Target: Ferredoxin (the sequence may be only one domain of it): MTSTTSRRTARAASRIPSRTTPGTPPDPFPDGASPQELFRFLEDRFTCAQACTECARACALRASFAGPDGPEGQELVRRKGIMCAEVCDATCRVLSEQARQDEETLRIQLEWCRTVCLECAHVFDDHPGAENSAKACRECAQACADFMATLV
Starting design, the first running best: DRYELRDRYQQIMLERIRALRRAGDDEAAIEEVLDEEEESLLELLKEFFGDTEAVEEIIDEHFEELDVAIENGESPLIAMANVNGSLGRLFQ

In silico complex, binder last:
């Protein structure tokens, strides 16, 4: 007699059943959300986290090309790229804890991230070779806006 | 590269959300999605942190919370989102 047991099945078999009825934890979704609304919320949340990751990567890379001894216009690109990468990293960290986050705090972070990304994209528009980084910034700003729309 | 790890984690989570949508109310399909998620995340952590007992313990503790939440009546989608949000701290 042979059986294949997943990690989840093996783990469950060794557990003592709980009789505790937990209170409902704070739900990050409005009460009565439809299944479609829940899928959209979670899909947009992770899409936003991924856009923040891609934007942070693009901005950090672009800033690394703008060395301290480069042309004067490159210093602005470097400073804005570094700031945008840092804000996107922080936004991604906040989104990683999203299931239990305060909605008002999350909205504030997303609004800040969107603003910084749009400002950075405008700076990159003036610099040849930064077109892909500007696109990543705009996609991140749009993803922040899309996710914020699901919060209310 | 921390960006690569984070990106791959986020892609796994997106694919799992989409797979749960496709599974609908099919309990066998839901179980398969959850099993595949755990294995994918375990393999990812092993790739970046090594094949160690610490990595396996982290996965086991994290997904025990998932199993308990589902046993207590939480939907698989919400349970996955709540538990995996906590796991995401490893990719910061």
Every structure and every verdict on binding below is computed; none has been measured in an experiment.

## Design 1: R21L/V68W

Arg21, on the binder's helix 1, packs on the target's Phe39 and forms a salt bridge with its Glu43. Val68, on helix 3, packs on the target's Arg15. What happens when the first residue becomes greasy and the second becomes large and aromatic?

Prediction: the pair is predicted to weaken binding greatly, so the starting design remains the running best. The model no longer settles on a trustworthy arrangement, so no new contacts can be read. Leucine has no charge to offer Glu43, which may contribute, but the two mutations cannot be separated.

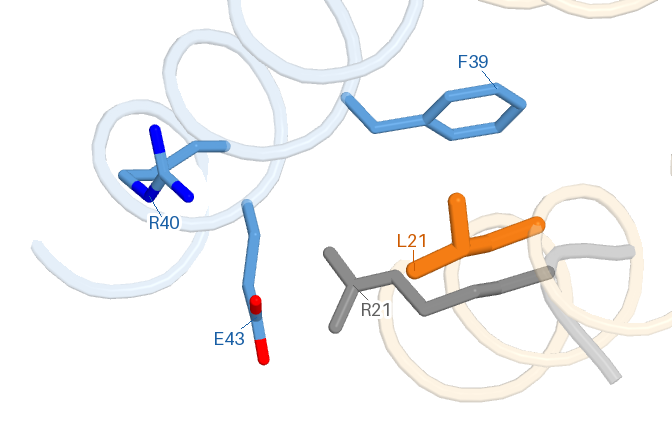
R21L, with the old side chain in gray, the new one in orange and the target's Phe39, Arg40 and Glu43 in blue. Here and below, any dashes link polar atoms that lie close in one sampled model; the text counts only contacts that most of the models share.

## Design 2: R6K/E31D

Arg6, on helix 1, packs on the target's Thr53 and Cys92 and forms a salt bridge with Asp89. Glu31, on helix 2, forms one with the target's Arg8. Both mutations keep the charge and change the side chain's size or shape. Is charge enough?

Prediction: predicted binding is unchanged, and the starting design is kept. Lys6 makes only faint contact with Thr53, Asp89 and Cys92, while Asp31 holds the salt bridge to Arg8. The binder's Tyr9 now packs on the target's Phe46, which perhaps offsets the weaker grip at position 6.

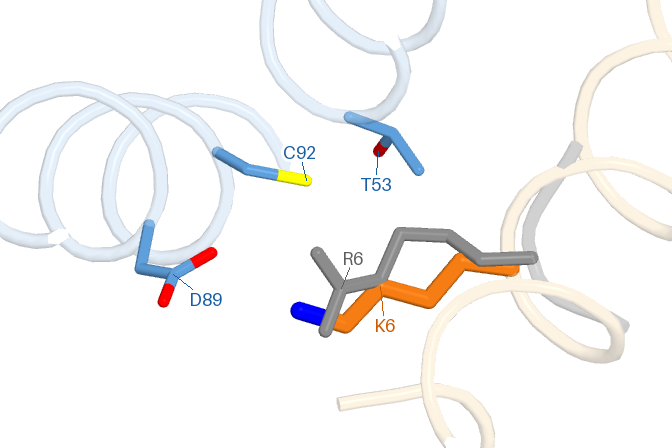
R6K beside the target's Thr53, Asp89 and Cys92.

## Design 3: E4R/D60V

Glu4, on helix 1, has no steady contact with the target. Asp60, on helix 3, forms salt bridges with the target's Arg7 and Arg11. Can the binder give up that second charge?

Prediction: the pair is predicted to be tolerated, with no real change, and is not carried forward. Arg4 still touches nothing steadily, and Val60 packs on Arg11. The binder's Glu56 picks up a salt bridge with Arg7, so a neighboring acid may be covering for the lost one.

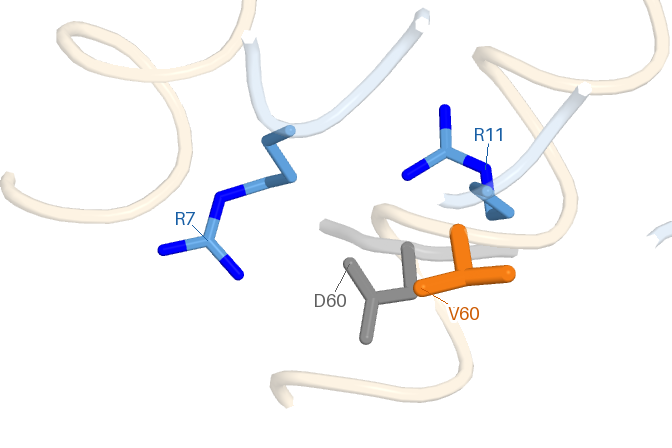
D60V beside the target's Arg7 and Arg11.

## Design 4: Y3F/E31D

Tyr3, on helix 1, packs on the target's Ala56 and Arg57. Glu31 again starts from its salt bridge with Arg8. Does the tyrosine need its hydroxyl?

Prediction: predicted affinity stays level, and the running best does not change. Phe3 packs on Ala56 and Arg57 and also on Thr53, while Asp31 keeps its bridge to Arg8. The aromatic ring probably does most of the work at position 3.

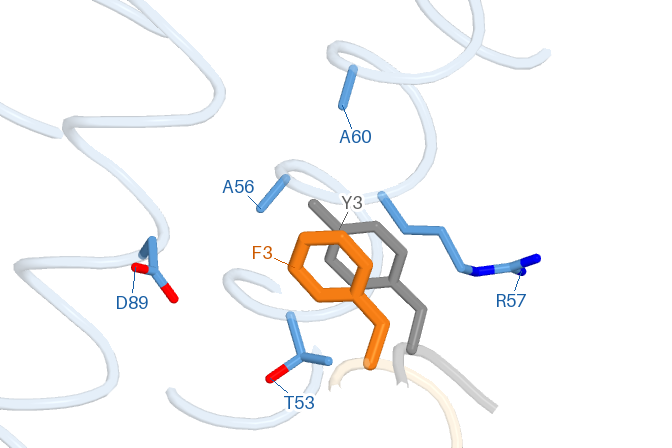
Y3F beside the target's Thr53, Ala56, Arg57, Ala60 and Asp89.

## Design 5: E4Y/D35Q

Glu4 is still without a steady partner. Asp35, on helix 2, hydrogen-bonds to and packs on the target's Ser6, and forms a salt bridge with Arg8. What if its charge goes but its polarity stays?

Prediction: predicted binding is unchanged, so the starting design stands. Tyr4 finds no steady contact, and Gln35 keeps only the packing on Ser6. Glutamine is neutral and cannot form the salt bridge. Elsewhere, the binder's Leu14, Ala81 and Asn82 gain packing on the target's Thr47, Phe29 and Pro28, which may compensate.

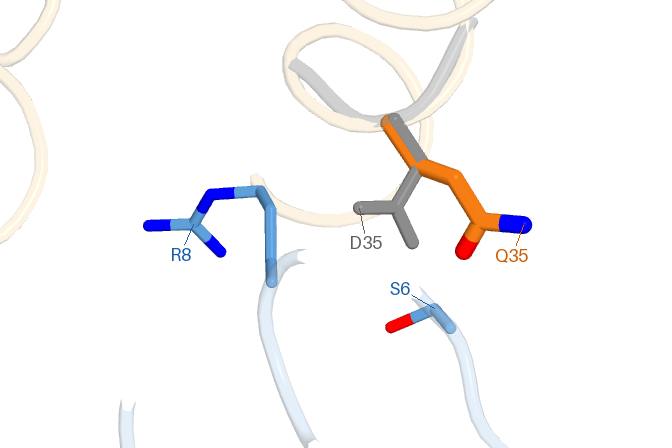
D35Q beside the target's Ser6 and Arg8.

## Design 6: L14G/S86G

Leu14, on helix 1, packs on the target's Glu43 and Phe46. Ser86, on helix 5, only grazes Ser96. What follows when both become glycine?

Prediction: this design is predicted to be very damaging, and it is set aside. No reliable arrangement emerges, so there are no new contacts to compare. Glycine has no side chain to cover Phe46, and it also tends to loosen helices. Either effect could matter, at either site.

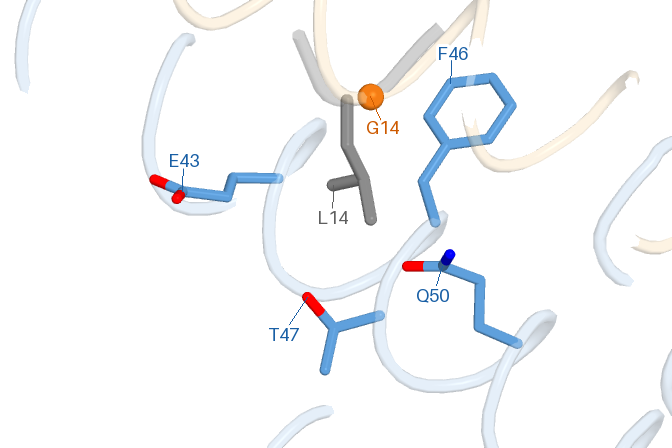
L14G beside the target's Glu43, Phe46, Thr47 and Gln50.

## Design 7: E38D/D67N

Glu38, on helix 2, packs on the target's Arg7 and forms salt bridges with Arg7 and Arg11. Asp67, on helix 3, bridges Arg8, Arg11 and Arg15. One mutation shortens an acid; the other neutralizes one. Does the arginine cluster notice?

Prediction: predicted affinity neither rises nor falls, and the starting design is retained. The binder shifts on the target: Asp38 now bridges Arg8, and Asn67 only brushes Arg7, Ala10 and Arg11. Glu31 loses its bridge to Arg8. With several arginines close together, acids can probably trade partners.

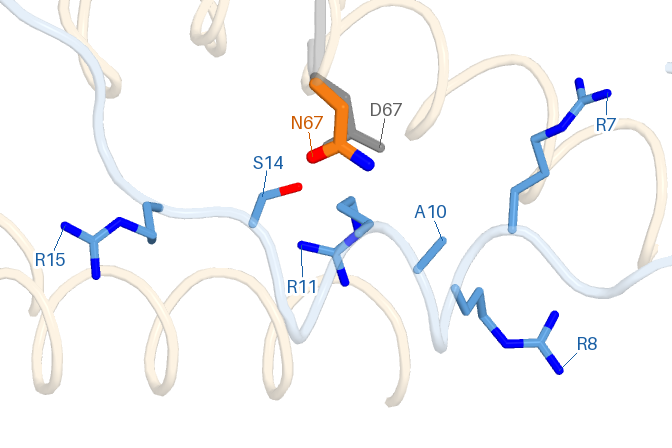
D67N beside the target's Arg7, Arg8, Ala10, Arg11, Ser14 and Arg15.

## Design 8: Y3E/E38S

Tyr3 packs on the target's Ala56 and Arg57, and Glu38 bridges Arg7 and Arg11. Here position 3 gains a negative charge while position 38 loses one. Is that a fair exchange?

Prediction: the pair is predicted to impair binding severely, and the running best is untouched. Glu3 packs on Arg57 alone, and Ser38 packs on Arg8 without any salt bridge. The binder's Glu64 and Asp67 also lose bridges, to Arg15 and Arg11. Lost aromatic packing and lost charge pairing both fit the result, but their shares are unknown.

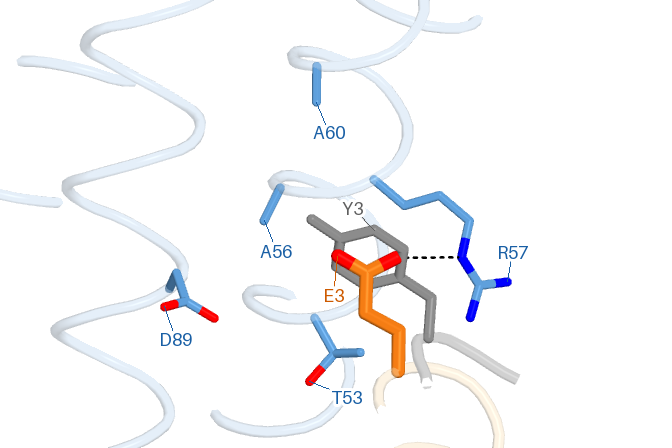
Y3E beside the target's Thr53, Ala56, Arg57, Ala60 and Asp89.

## Design 9: E64D/A81L

Glu64, on helix 3, packs on the target's Arg11 and Arg15 and forms a salt bridge with Arg15. Ala81, on helix 4, packs on Leu42. Would a shorter acid and a larger greasy residue serve better?

Prediction: predicted binding is plainly reduced, so neither mutation is kept. Asp64 holds the bridge but loses the packing, perhaps because it is shorter. Leu81 reaches Phe29 as well as Leu42, so extra greasy contact does not rescue the pair.

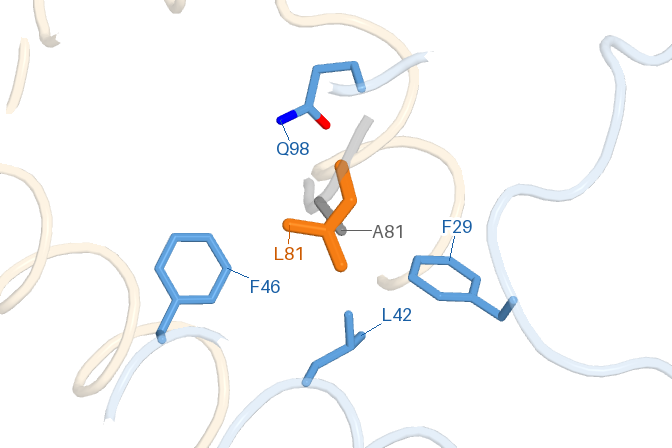
A81L beside the target's Phe29, Leu42, Phe46 and Gln98.

## Design 10: L42V/D60A

Leu42, on helix 2, packs on the target's Arg7. Asp60 bridges Arg7 and Arg11. What if both side chains are trimmed?

Prediction: the change is predicted to be tolerated, leaving binding about level and the starting design in place. Val42 still packs on Arg7, while Ala60 barely meets Arg11. The binder's Glu56 gains a bridge to Arg7 as Glu38 loses its own, so other acids again seem able to share the work.

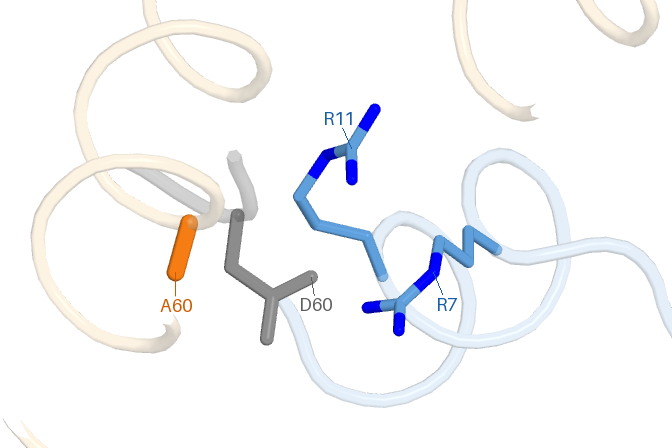
D60A beside the target's Arg7 and Arg11.

## Design 11: R6Y/D60R

Arg6 packs on the target's Thr53 and Cys92 and bridges Asp89; Asp60 bridges Arg7 and Arg11. Now position 6 becomes aromatic, and position 60 reverses its charge. How do the two balance?

Prediction: the pair is predicted to weaken binding clearly, and it is not adopted. Tyr6 packs only on Thr53, and Arg60 packs on Arg11. Placing a positive charge beside the target's arginines is a likely cost, though the pair leaves the blame unsettled.

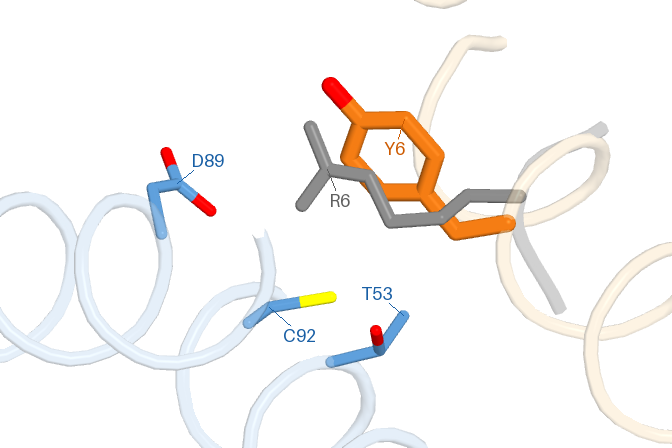
R6Y beside the target's Thr53, Asp89 and Cys92.

## Design 12: G85R/Q92L

Gly85, in a loop, lightly touches the target's Ser96 and Glu97. Gln92, in the final loop, packs on Arg93. Can larger or greasier side chains gain more here?

Prediction: predicted affinity falls, and the starting design continues as the running best. Arg85 has only faint contacts with Pro25, Glu97, Gln98 and Ala99. Leu92 packs on Ser96, and its backbone hydrogen-bonds to Arg93. These contacts do not explain the loss.

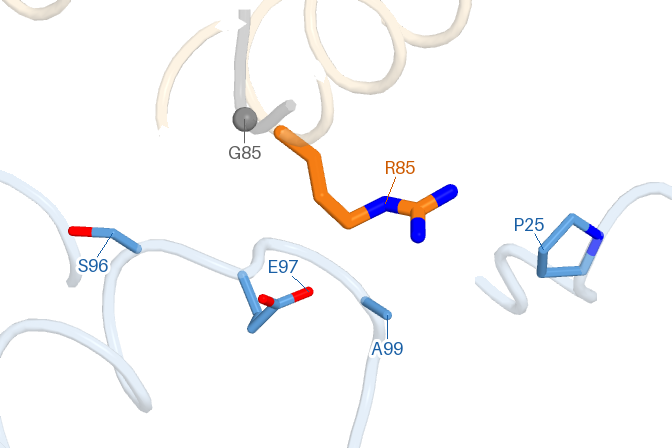
G85R beside the target's Pro25, Ser96, Glu97 and Ala99.

## Design 13: L34R/L77F

Leu34, on helix 2, packs on the target's Arg8. Leu77, on helix 4, packs on Leu38, Phe39 and Leu42. What do a positive charge and an aromatic ring do in their places?

Prediction: the design is predicted to be damaging, and both mutations are dropped. The binder shifts; Arg34 sits close to the target's Arg15, like charge against like, and Phe77 loses Leu42. The charge clash is a plausible cause, but not an isolated one.

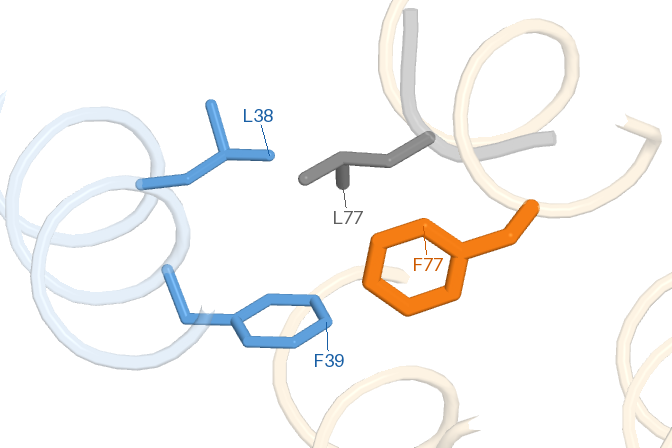
L77F beside the target's Leu38 and Phe39, with the old binder laid onto the new pose.

## Design 14: L41F/S75M

Leu41, on helix 2, and Ser75, in a loop, have no steady contact with the target. Can mutations away from the contacts matter?

Prediction: predicted binding is improved, and this design becomes the running best. Neither Phe41 nor Met75 gains a steady contact. The binder's Leu14 additionally packs on the target's Thr47, but that hardly explains the gain.

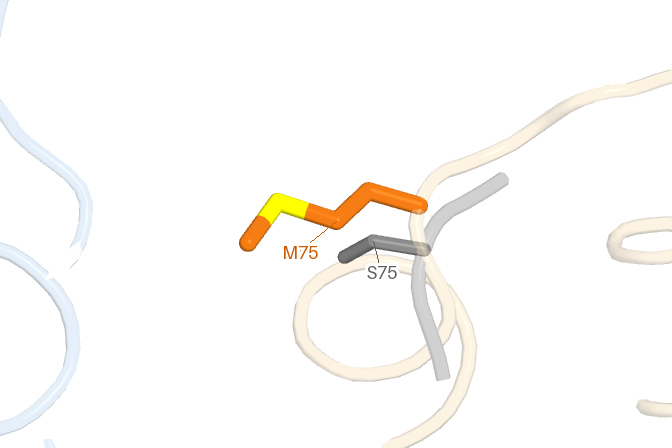
S75M, with no target residue close enough to be drawn.

## Design 15: R6Y/S86V

With L41F/S75M in place, Arg6 still packs on the target's Thr53 and Cys92 and bridges Asp89, while Ser86 has no steady contact. R6Y returns with a different partner. Does its company matter?

Prediction: the pair is predicted to strengthen binding, and it joins the running best. Tyr6 packs on Thr53, Cys92 and Arg93 and hydrogen-bonds to Asp89; Val86 only grazes Gln98. The binder's Tyr9 gains packing on Ser96 and a hydrogen bond to Gln98. Tyrosine combines an aromatic ring with a polar group, which may suit this mixed patch.

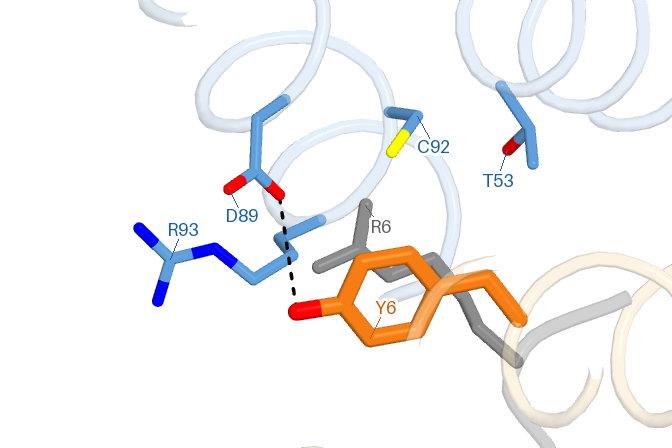
R6Y beside the target's Thr53, Asp89, Cys92 and Arg93.

## Design 16: E27Q/E31D

Glu27, on helix 2, has no steady contact, and Glu31 bridges the target's Arg8. One mutation removes a charge; the other shortens an acid. Is this a quiet change?

Prediction: the pair is predicted to impair binding greatly, so the previous design is kept. Gln27 still touches nothing steadily, and Asp31 keeps its bridge. Tyr6 and Tyr9 lose their hydrogen bonds to the target's Asp89 and Gln98, yet the contacts at the mutated positions do not explain so large a drop.

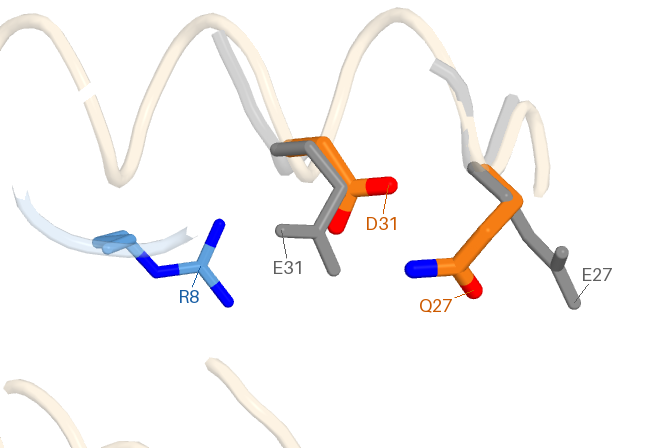
E31D and E27Q, with the target's Arg8.

## What this target wants from a binder

The overall best is the design that carries L41F/S75M and R6Y/S86V, and its predicted binding is far stronger than that of the start.

Final design: DRYELYDRYQQIMLERIRALRRAGDDEAAIEEVLDEEEESFLELLKEFFGDTEAVEEIIDEHFEELDVAIENGEMPLIAMANVNGVLGRLFQ

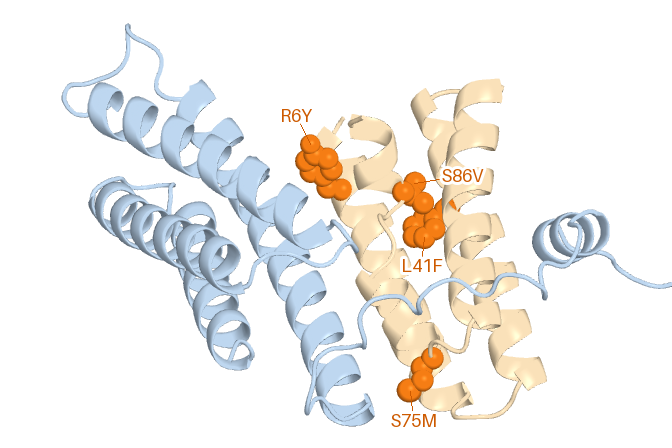
The whole final complex, with the target in pale blue, the binder in pale orange and the side chains that differ from the start as orange spheres.

The predictions favor three kinds of surface. On helix 1, position 3 favors an aromatic residue: phenylalanine is tolerated, while glutamate appears only in a heavily weakened pair. Position 6 can hold tyrosine, which gains with S86V but not with D60R. Leu14, with Met13 and Ile17, covers the target's Phe46, and glycine at 14 is best avoided.

Helices 2 and 3 should present acids to the target's Arg7, Arg8, Arg11 and Arg15. Single acids seem replaceable: position 60 tolerates valine or alanine, and 35 and 67 tolerate neutral polar residues. Adding positive charge, as at 34 or 60, accompanies weaker predicted binding. Aspartate at 31 is tolerated twice, but not alongside E27Q.

On helix 4, Leu77 and Ala81 meet the target's greasy Leu38, Phe39 and Leu42; the larger residues tried there came in weakened pairs. Finally, positions without contact still count: L41F/S75M helps as a pair, for reasons the contacts leave open.